Target: ADP-ribosyltransferase from Streptococcus

Target sequence: MLANKMNKKLHKLILTLLSIFFLFTEQNHVFAIDHYDETDSVVFENDRAYFKFNDSDITNYIVNNWWTKNIVFTEAEKKIMHDYTYNQATPINTAIETVKGDIEQLSPEIKQQVVLLDQATHKLAIPWDIIVYRYVYETFLLDLGLTQSDLNQYYKDKRFDPEILSKIKSGTQYKKYSFMSTTALKYGALTHRPIELRLRVKQGSYAAFVAPYSYFPSELEFLFPRGGQLEVIGAYLSEDNKRLNIEVHFKGSL

Starting binder sequence: SDEEERRRRIDVAARIVFFLYTPLAPLWRFLVRRSSDEREKENYNRALALAVRALLSFLREVKDD

This is the structural model for those sequences.
Amino acid sequence: MLANKMNKKLHKLILTLLSIFFLFTEQNHVFAIDHYDETDSVVFENDRAYFKFNDSDITNYIVNNWWTKNIVFTEAEKKIMHDYTYNQATPINTAIETVKGDIEQLSPEIKQQVVLLDQATHKLAIPWDIIVYRYVYETFLLDLGLTQSDLNQYYKDKRFDPEILSKIKSGTQYKKYSFMSTTALKYGALTHRPIELRLRVKQGSYAAFVAPYSYFPSELEFLFPRGGQLEVIGAYLSEDNKRLNIEVHFKGSL
Amino acid sequence: SDEEERRRRIDVAARIVFFLYTPLAPLWRFLVRRSSDEREKENYNRALALAVRALLSFLREVKDD
Repeated sequence: MLANKMNKKLHKLILTLLSIFFLFTEQNHVFAIDHYDETDSVVFENDRAYFKFNDSDITNYIVNNWWTKNIVFTEAEKKIMHDYTYNQATPINTAIETVKGDIEQLSPEIKQQVVLLDQATHKLAIPWDIIVYRYVYETFLLDLGLTQSDLNQYYKDKRFDPEILSKIKSGTQYKKYSFMSTTALKYGALTHRPIELRLRVKQGSYAAFVAPYSYFPSELEFLFPRGGQLEVIGAYLSEDNKRLNIEVHFKGSL
Repeated sequence: SDEEERRRRIDVAARIVFFLYTPLAPLWRFLVRRSSDEREKENYNRALALAVRALLSFLREVKDD
């Protein structure tokens, strides 16, 4: 019986949760060597625990059925989220960056698109501390204050020299005047790009989950409002030096 | 239909995970903030990580069923 199978799974879950609670109220030293790395579902920082999504269907069910259940988009907002993810991101974002966020300098058509995206990206306050991912080209390091000479010296044959880590300073601020696309899943989008930004996003941050309206729904995209600011926490290289991983705080949008 | 019932089960399971996780994080934060012992804080971190893994495994089992 299907209801019986669900009840059995639920009972198993509850017993597992109780066992976890009981086990970790007991003293033992095993937890002292535990690392919350590639298999962890949570990233810890002081008194914050950032939830990590790990499956496309699970992400869609949680976000679409519960986070956004009371959020209504107009047809114009749905259309611009689709068009943005299809082919309008570059023209819109380039225009915003060119005028450094002064939308009064935009053409009327682009300004209208930006107003719709501003509306769409301010409807959901994300209800959990979460991790999202953004994949960027090596030229992103220029935005962190490295020089073209640093790139030429430390990024060759699609591999990073480990010395590049000494050039990436904790506390460095980055501001993006335009909209910022992210994916809920590690490796969820644009994985040919060699830099992974792992964003720590606090509960209450605004973003639109655009996957239901996206031309690329499998990317599980959270679209962040324009004017977002990132602060570098740290960086490390993959074992093969092909991927540079940069941990950042999402500081909010203006 | 069988597919509609499957989707309904997955939706119910996601609801359970949402309602269980939403208070777990503030509870964890409360416990971590009261603790002055780094060993105790690490116990709370490990407990939450394992609880989240259990919640996500529950959803996966329901999805794959």

All structures and binding effects described here are computed predictions, not measurements.

## Step 1: A13I+K63N

If A13I+K63N is applied to the starting binder, binding is predicted to go down. In the binder's second helix, K63 forms a salt bridge with target D57, which the shorter, neutral asparagine hardly reaches. In the first helix, I13 gains packing against target M6, but binder F58 loses its contact with that methionine. Either substitution could be responsible, and the starting design remains the running best.

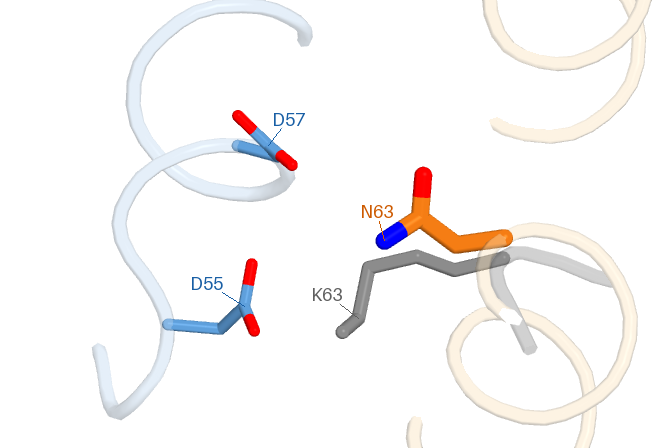
Binder K63N beside target D55 and D57, with the old side chain gray, the new one orange and target residues blue. Dashes in these pictures mark polar contacts in a single prediction; only those that persist from model to model count as bonds in the text.

## Step 2: S1G+W28Y

If S1G+W28Y goes ahead, the running best is expected to be outperformed as a binder. Binder position 1 has no lasting target contact either way. At position 28 in the first helix, the smaller tyrosine keeps tryptophan's contacts with target F44, R48 and A49 but leaves D47. Binder R29 switches its salt bridge from target D129 to D47, and binder K41 gains a hydrogen bond to the backbone of target N46. This rearrangement may explain the gain, although neither substitution is tested alone. Both are carried forward.

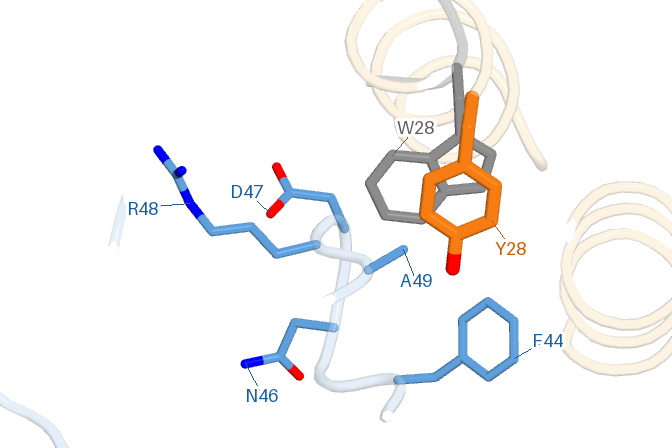
Binder W28Y with target F44, N46, D47, R48 and A49.

## Step 3: E40T+F58M

Should E40T+F58M be made, predicted recognition of the target deteriorates. Binder F58, late in the second helix, lies against target M6, K9, L10 and L13, whereas methionine holds none of these contacts. Binder position 40 goes from no stable contact to grazing target N28. Loss of the aromatic ring seems the likelier cause, though it is not isolated. The pair is discarded.

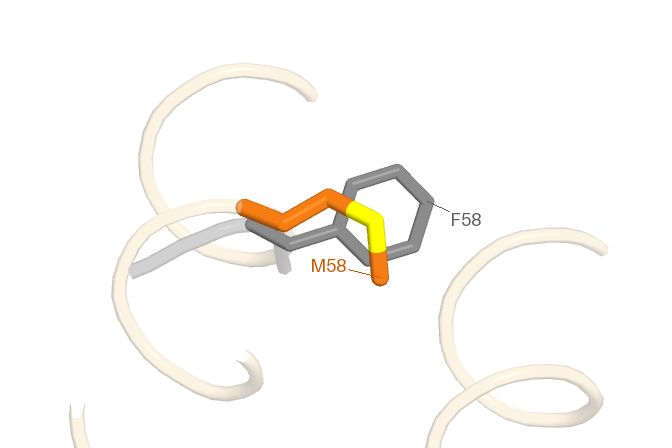
Binder F58M, with the old binder overlaid on the new pose and no target residue near enough to draw.

## Step 4: L20N+L50F

With L20N+L50F applied, predicted binding falls sharply. In the running best, L20 in the first helix lightly touches target L13 and L17, and L50 in the second rests on target I20 and Y36. The variant cannot be placed reliably, so its contacts are unknown. A polar amide may suit the target's leucines poorly, or the phenyl ring may crowd its site. Neither is kept.

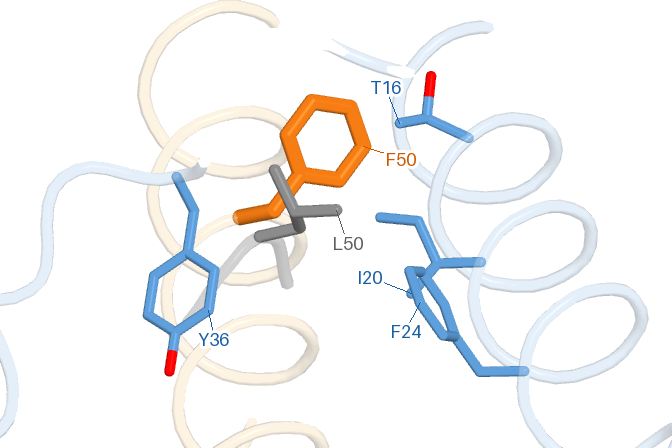
Binder L50F overlaid on the earlier design's pose, with target T16, I20, F24 and Y36.

## Step 5: D11S+F18I

If D11S+F18I goes ahead, the running best is predicted to be much the better binder. In the first helix, binder D11 hydrogen-bonds to target N65 and W66, while serine only lies against target Y61. Binder F18 contacts target W66, W67 and W128, of which isoleucine retains just W66. The hydrogen bond from binder T22 to target W128 also disappears. Polar and aromatic losses may both contribute, and the pair is dropped.

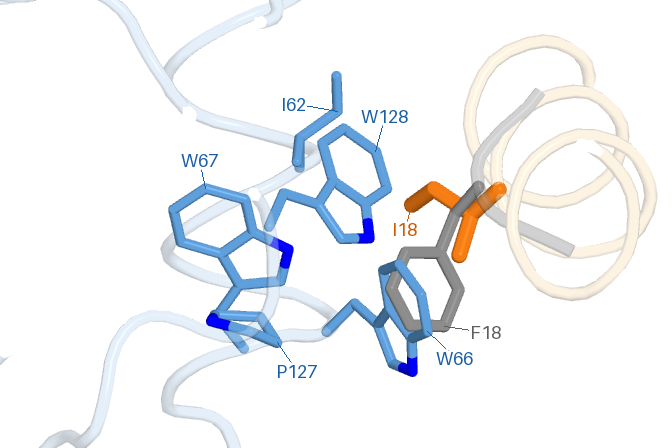
Binder F18I with target I62, W66, W67, P127 and W128.

## Step 6: A13L

Should A13L be made, modelled recognition deteriorates greatly. Leucine at binder position 13 presses against target M6, which alanine only brushes. As with isoleucine in step 1, binder F58 loses target M6 and binder E61 loses its salt bridge to target K12. A larger side chain here appears to displace more useful contacts, so alanine stays.

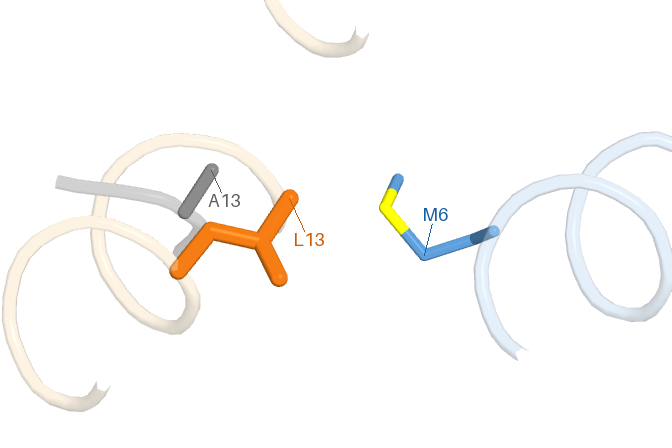
Binder A13L beside target M6.

## Step 7: F18G

If F18G is applied, binding is expected to drop steeply. Without a side chain, binder position 18 scarcely meets target W66 and W128 and loses W67. Further along the helix, binder Y28 loses target F44, R48 and A49. This single substitution shows the value of F18, probably because its ring fills the tryptophan cluster, although glycine may also destabilize the helix. F18 is retained.

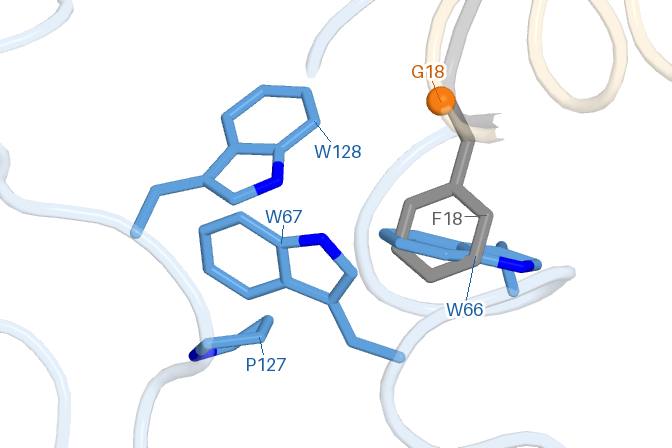
Binder F18G with target W66, W67, P127 and W128.

## Step 8: L50K

If L50K goes ahead, the running best remains by far the stronger predicted binder. Lysine at binder position 50 still reaches target I20 but loses Y36, and binder Y28 loses target F44 and R48. Placing a charge against this largely nonpolar surface probably carries a desolvation cost. Leucine stays.

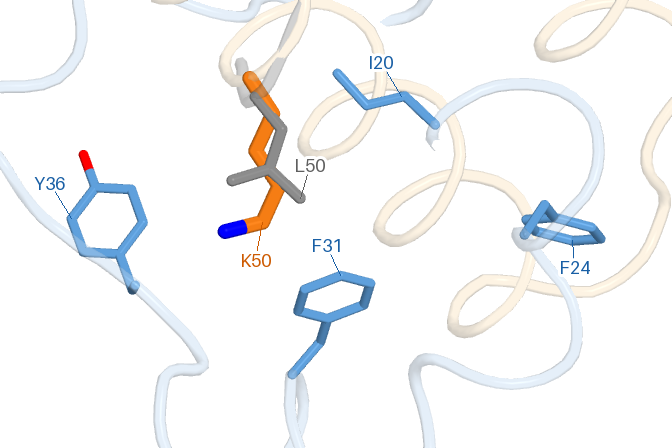
Binder L50K with target I20, F24, F31 and Y36.

## Step 9: L20R

Should L20R be made, recognition is predicted to deteriorate severely. No dependable model of the complex emerges, so the arginine's contacts cannot be described. Binder L20 only skims target L13 and L17, yet both variants that make it polar or charged fare badly, suggesting that the site needs a hydrophobic residue. The substitution is rejected.

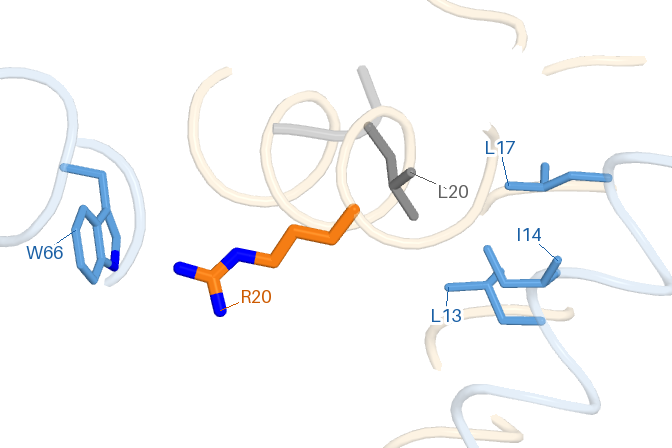
Binder L20R overlaid on the earlier design's pose, with target L13, I14, L17 and W66.

## Step 10: R29A

If R29A is applied, binding is predicted to go up. Binder R29, in the first helix, forms a salt bridge with target D47 but also sits near the positive charge of target R48. Alanine keeps a contact with D47 and removes the like-charge pairing. That relief plausibly outweighs losing the salt bridge and binder Y28's contacts with target F44 and R48. Binder A14 and N43 also gain contacts with target N65 and F24, respectively. R29A joins the running best.

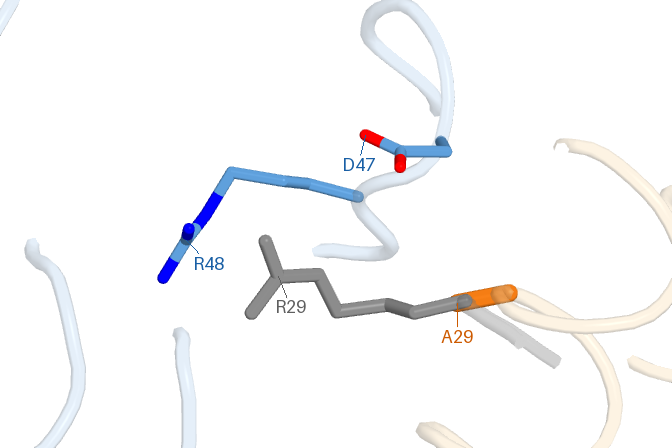
Binder R29A with target D47 and R48.

## Step 11: N43R

If N43R goes ahead, the running best is expected to bind far better than the variant. Both side chains at this position in the binder's second helix rest on target F24. Elsewhere, binder A14 loses target N65 and binder R39 loses target V30. These modest changes do not explain so large a decline. N43 is retained.

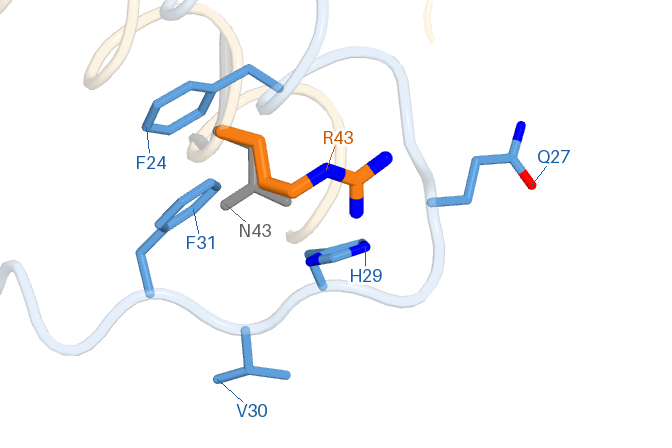
Binder N43R with target F24, Q27, H29, V30 and F31.

## Step 12: L50Y+R53E

Should L50Y+R53E be made, computed recognition worsens. Tyrosine at binder position 50 preserves leucine's contacts with target I20 and F24. One turn along, binder R53 forms a salt bridge with target D40, whereas glutamate has no stable partner. Charge reversal is a plausible cause, but the bulkier tyrosine cannot be excluded. Neither is carried forward.

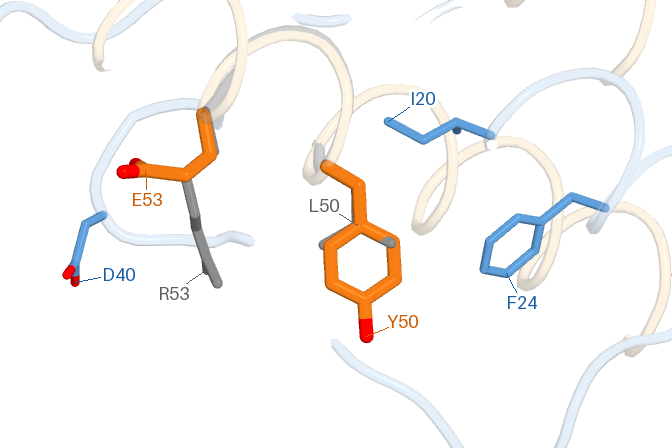
Binder L50Y+R53E with target I20, F24 and D40.

## Step 13: E42A

With E42A applied, predicted binding goes down substantially. Binder E42, in the second helix, only grazes target I33, and alanine makes no lasting contact. Binder L24 and N43 gain contacts with target L17 and F31, respectively, while binder A14 loses target N65. The contacts leave the large loss unexplained, and E42 stays.

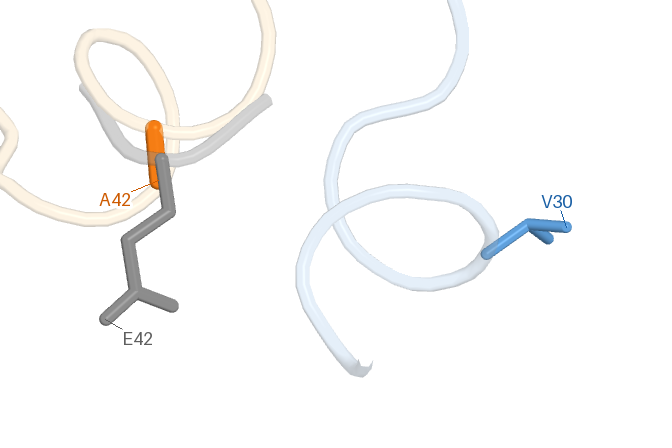
Binder E42A beside target V30.

## Step 14: F18I+N43R

If F18I+N43R goes ahead, the running best is predicted to be the far better binder. Isoleucine at binder position 18 keeps target W66 and W128 and adds I62, but loses W67 and P127. Binder R43 still rests on target F24. Because N43R alone causes a large decline, the share due to F18I is uncertain. The pair is discarded.

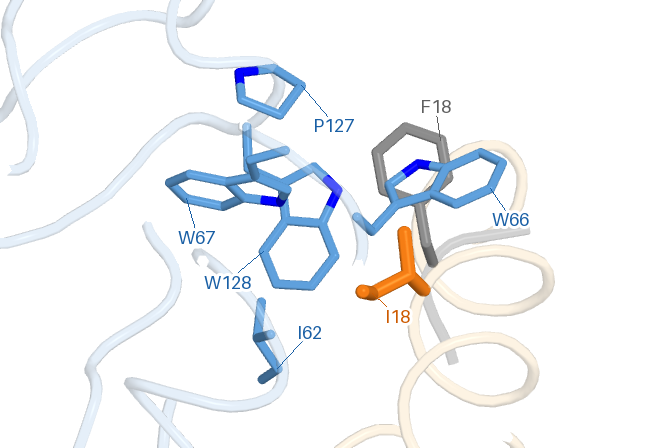
Binder F18I among target I62, W66, W67, P127 and W128.

## Step 15: R15M+Y21F

Should R15M+Y21F be made, recognition is expected to deteriorate greatly. In the first helix of the running best, R15 lies against target W66, and Y21 against target F51 and W128. The variant's placement is too uncertain to show whether the missing charge, the missing hydroxyl or both matter. Neither substitution is kept.

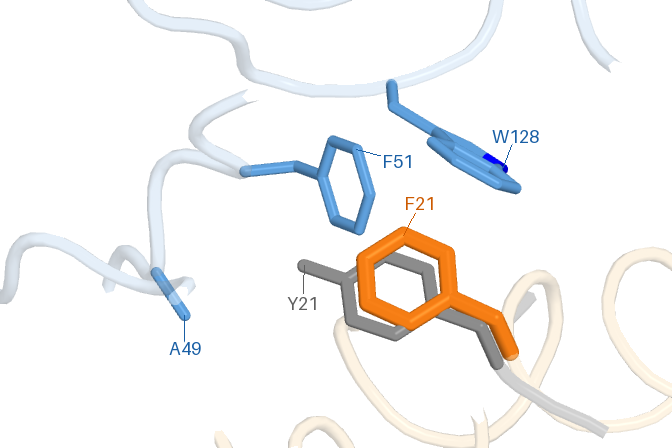
Binder Y21F with target A49, F51 and W128.

## Final design and target preferences

The best design overall carries S1G+W28Y+R29A. It is predicted to bind far better than the starting design, and its interface is modelled with confidence.

Final binder sequence: GDEEERRRRIDVAARIVFFLYTPLAPLYAFLVRRSSDEREKENYNRALALAVRALLSFLREVKDD

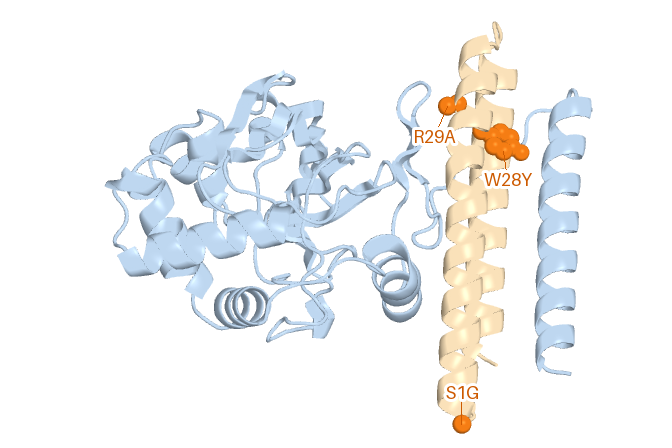
The final complex, with the target pale blue, the binder pale orange and side chains that differ from the start as orange spheres.

The predictions favor a broad hydrophobic interface across both binder helices. On the first, they favor aromatic F18 against target W66, W67, P127 and W128, and nonpolar L20 against target L13 and I14. Binder R15 and Y21 add packing, while binder D11 and T22 hydrogen-bond to target N65 and W128, respectively. On the second, they favor nonpolar L50 against target I20 and F24 and, on evidence from a paired substitution, aromatic F58 against target M6, K9, L10 and L13.

Around this core, the favored design keeps positive R53 and K63 opposite target D40 and D57, and small side chains at binder positions 13 and 29. The predictions argue against bulk at binder position 13, charge at 20 or 50, removal of the ring at 18, and a positive charge at 29 beside target R48. They also favor keeping binder E42 and N43, for reasons the contacts do not reveal.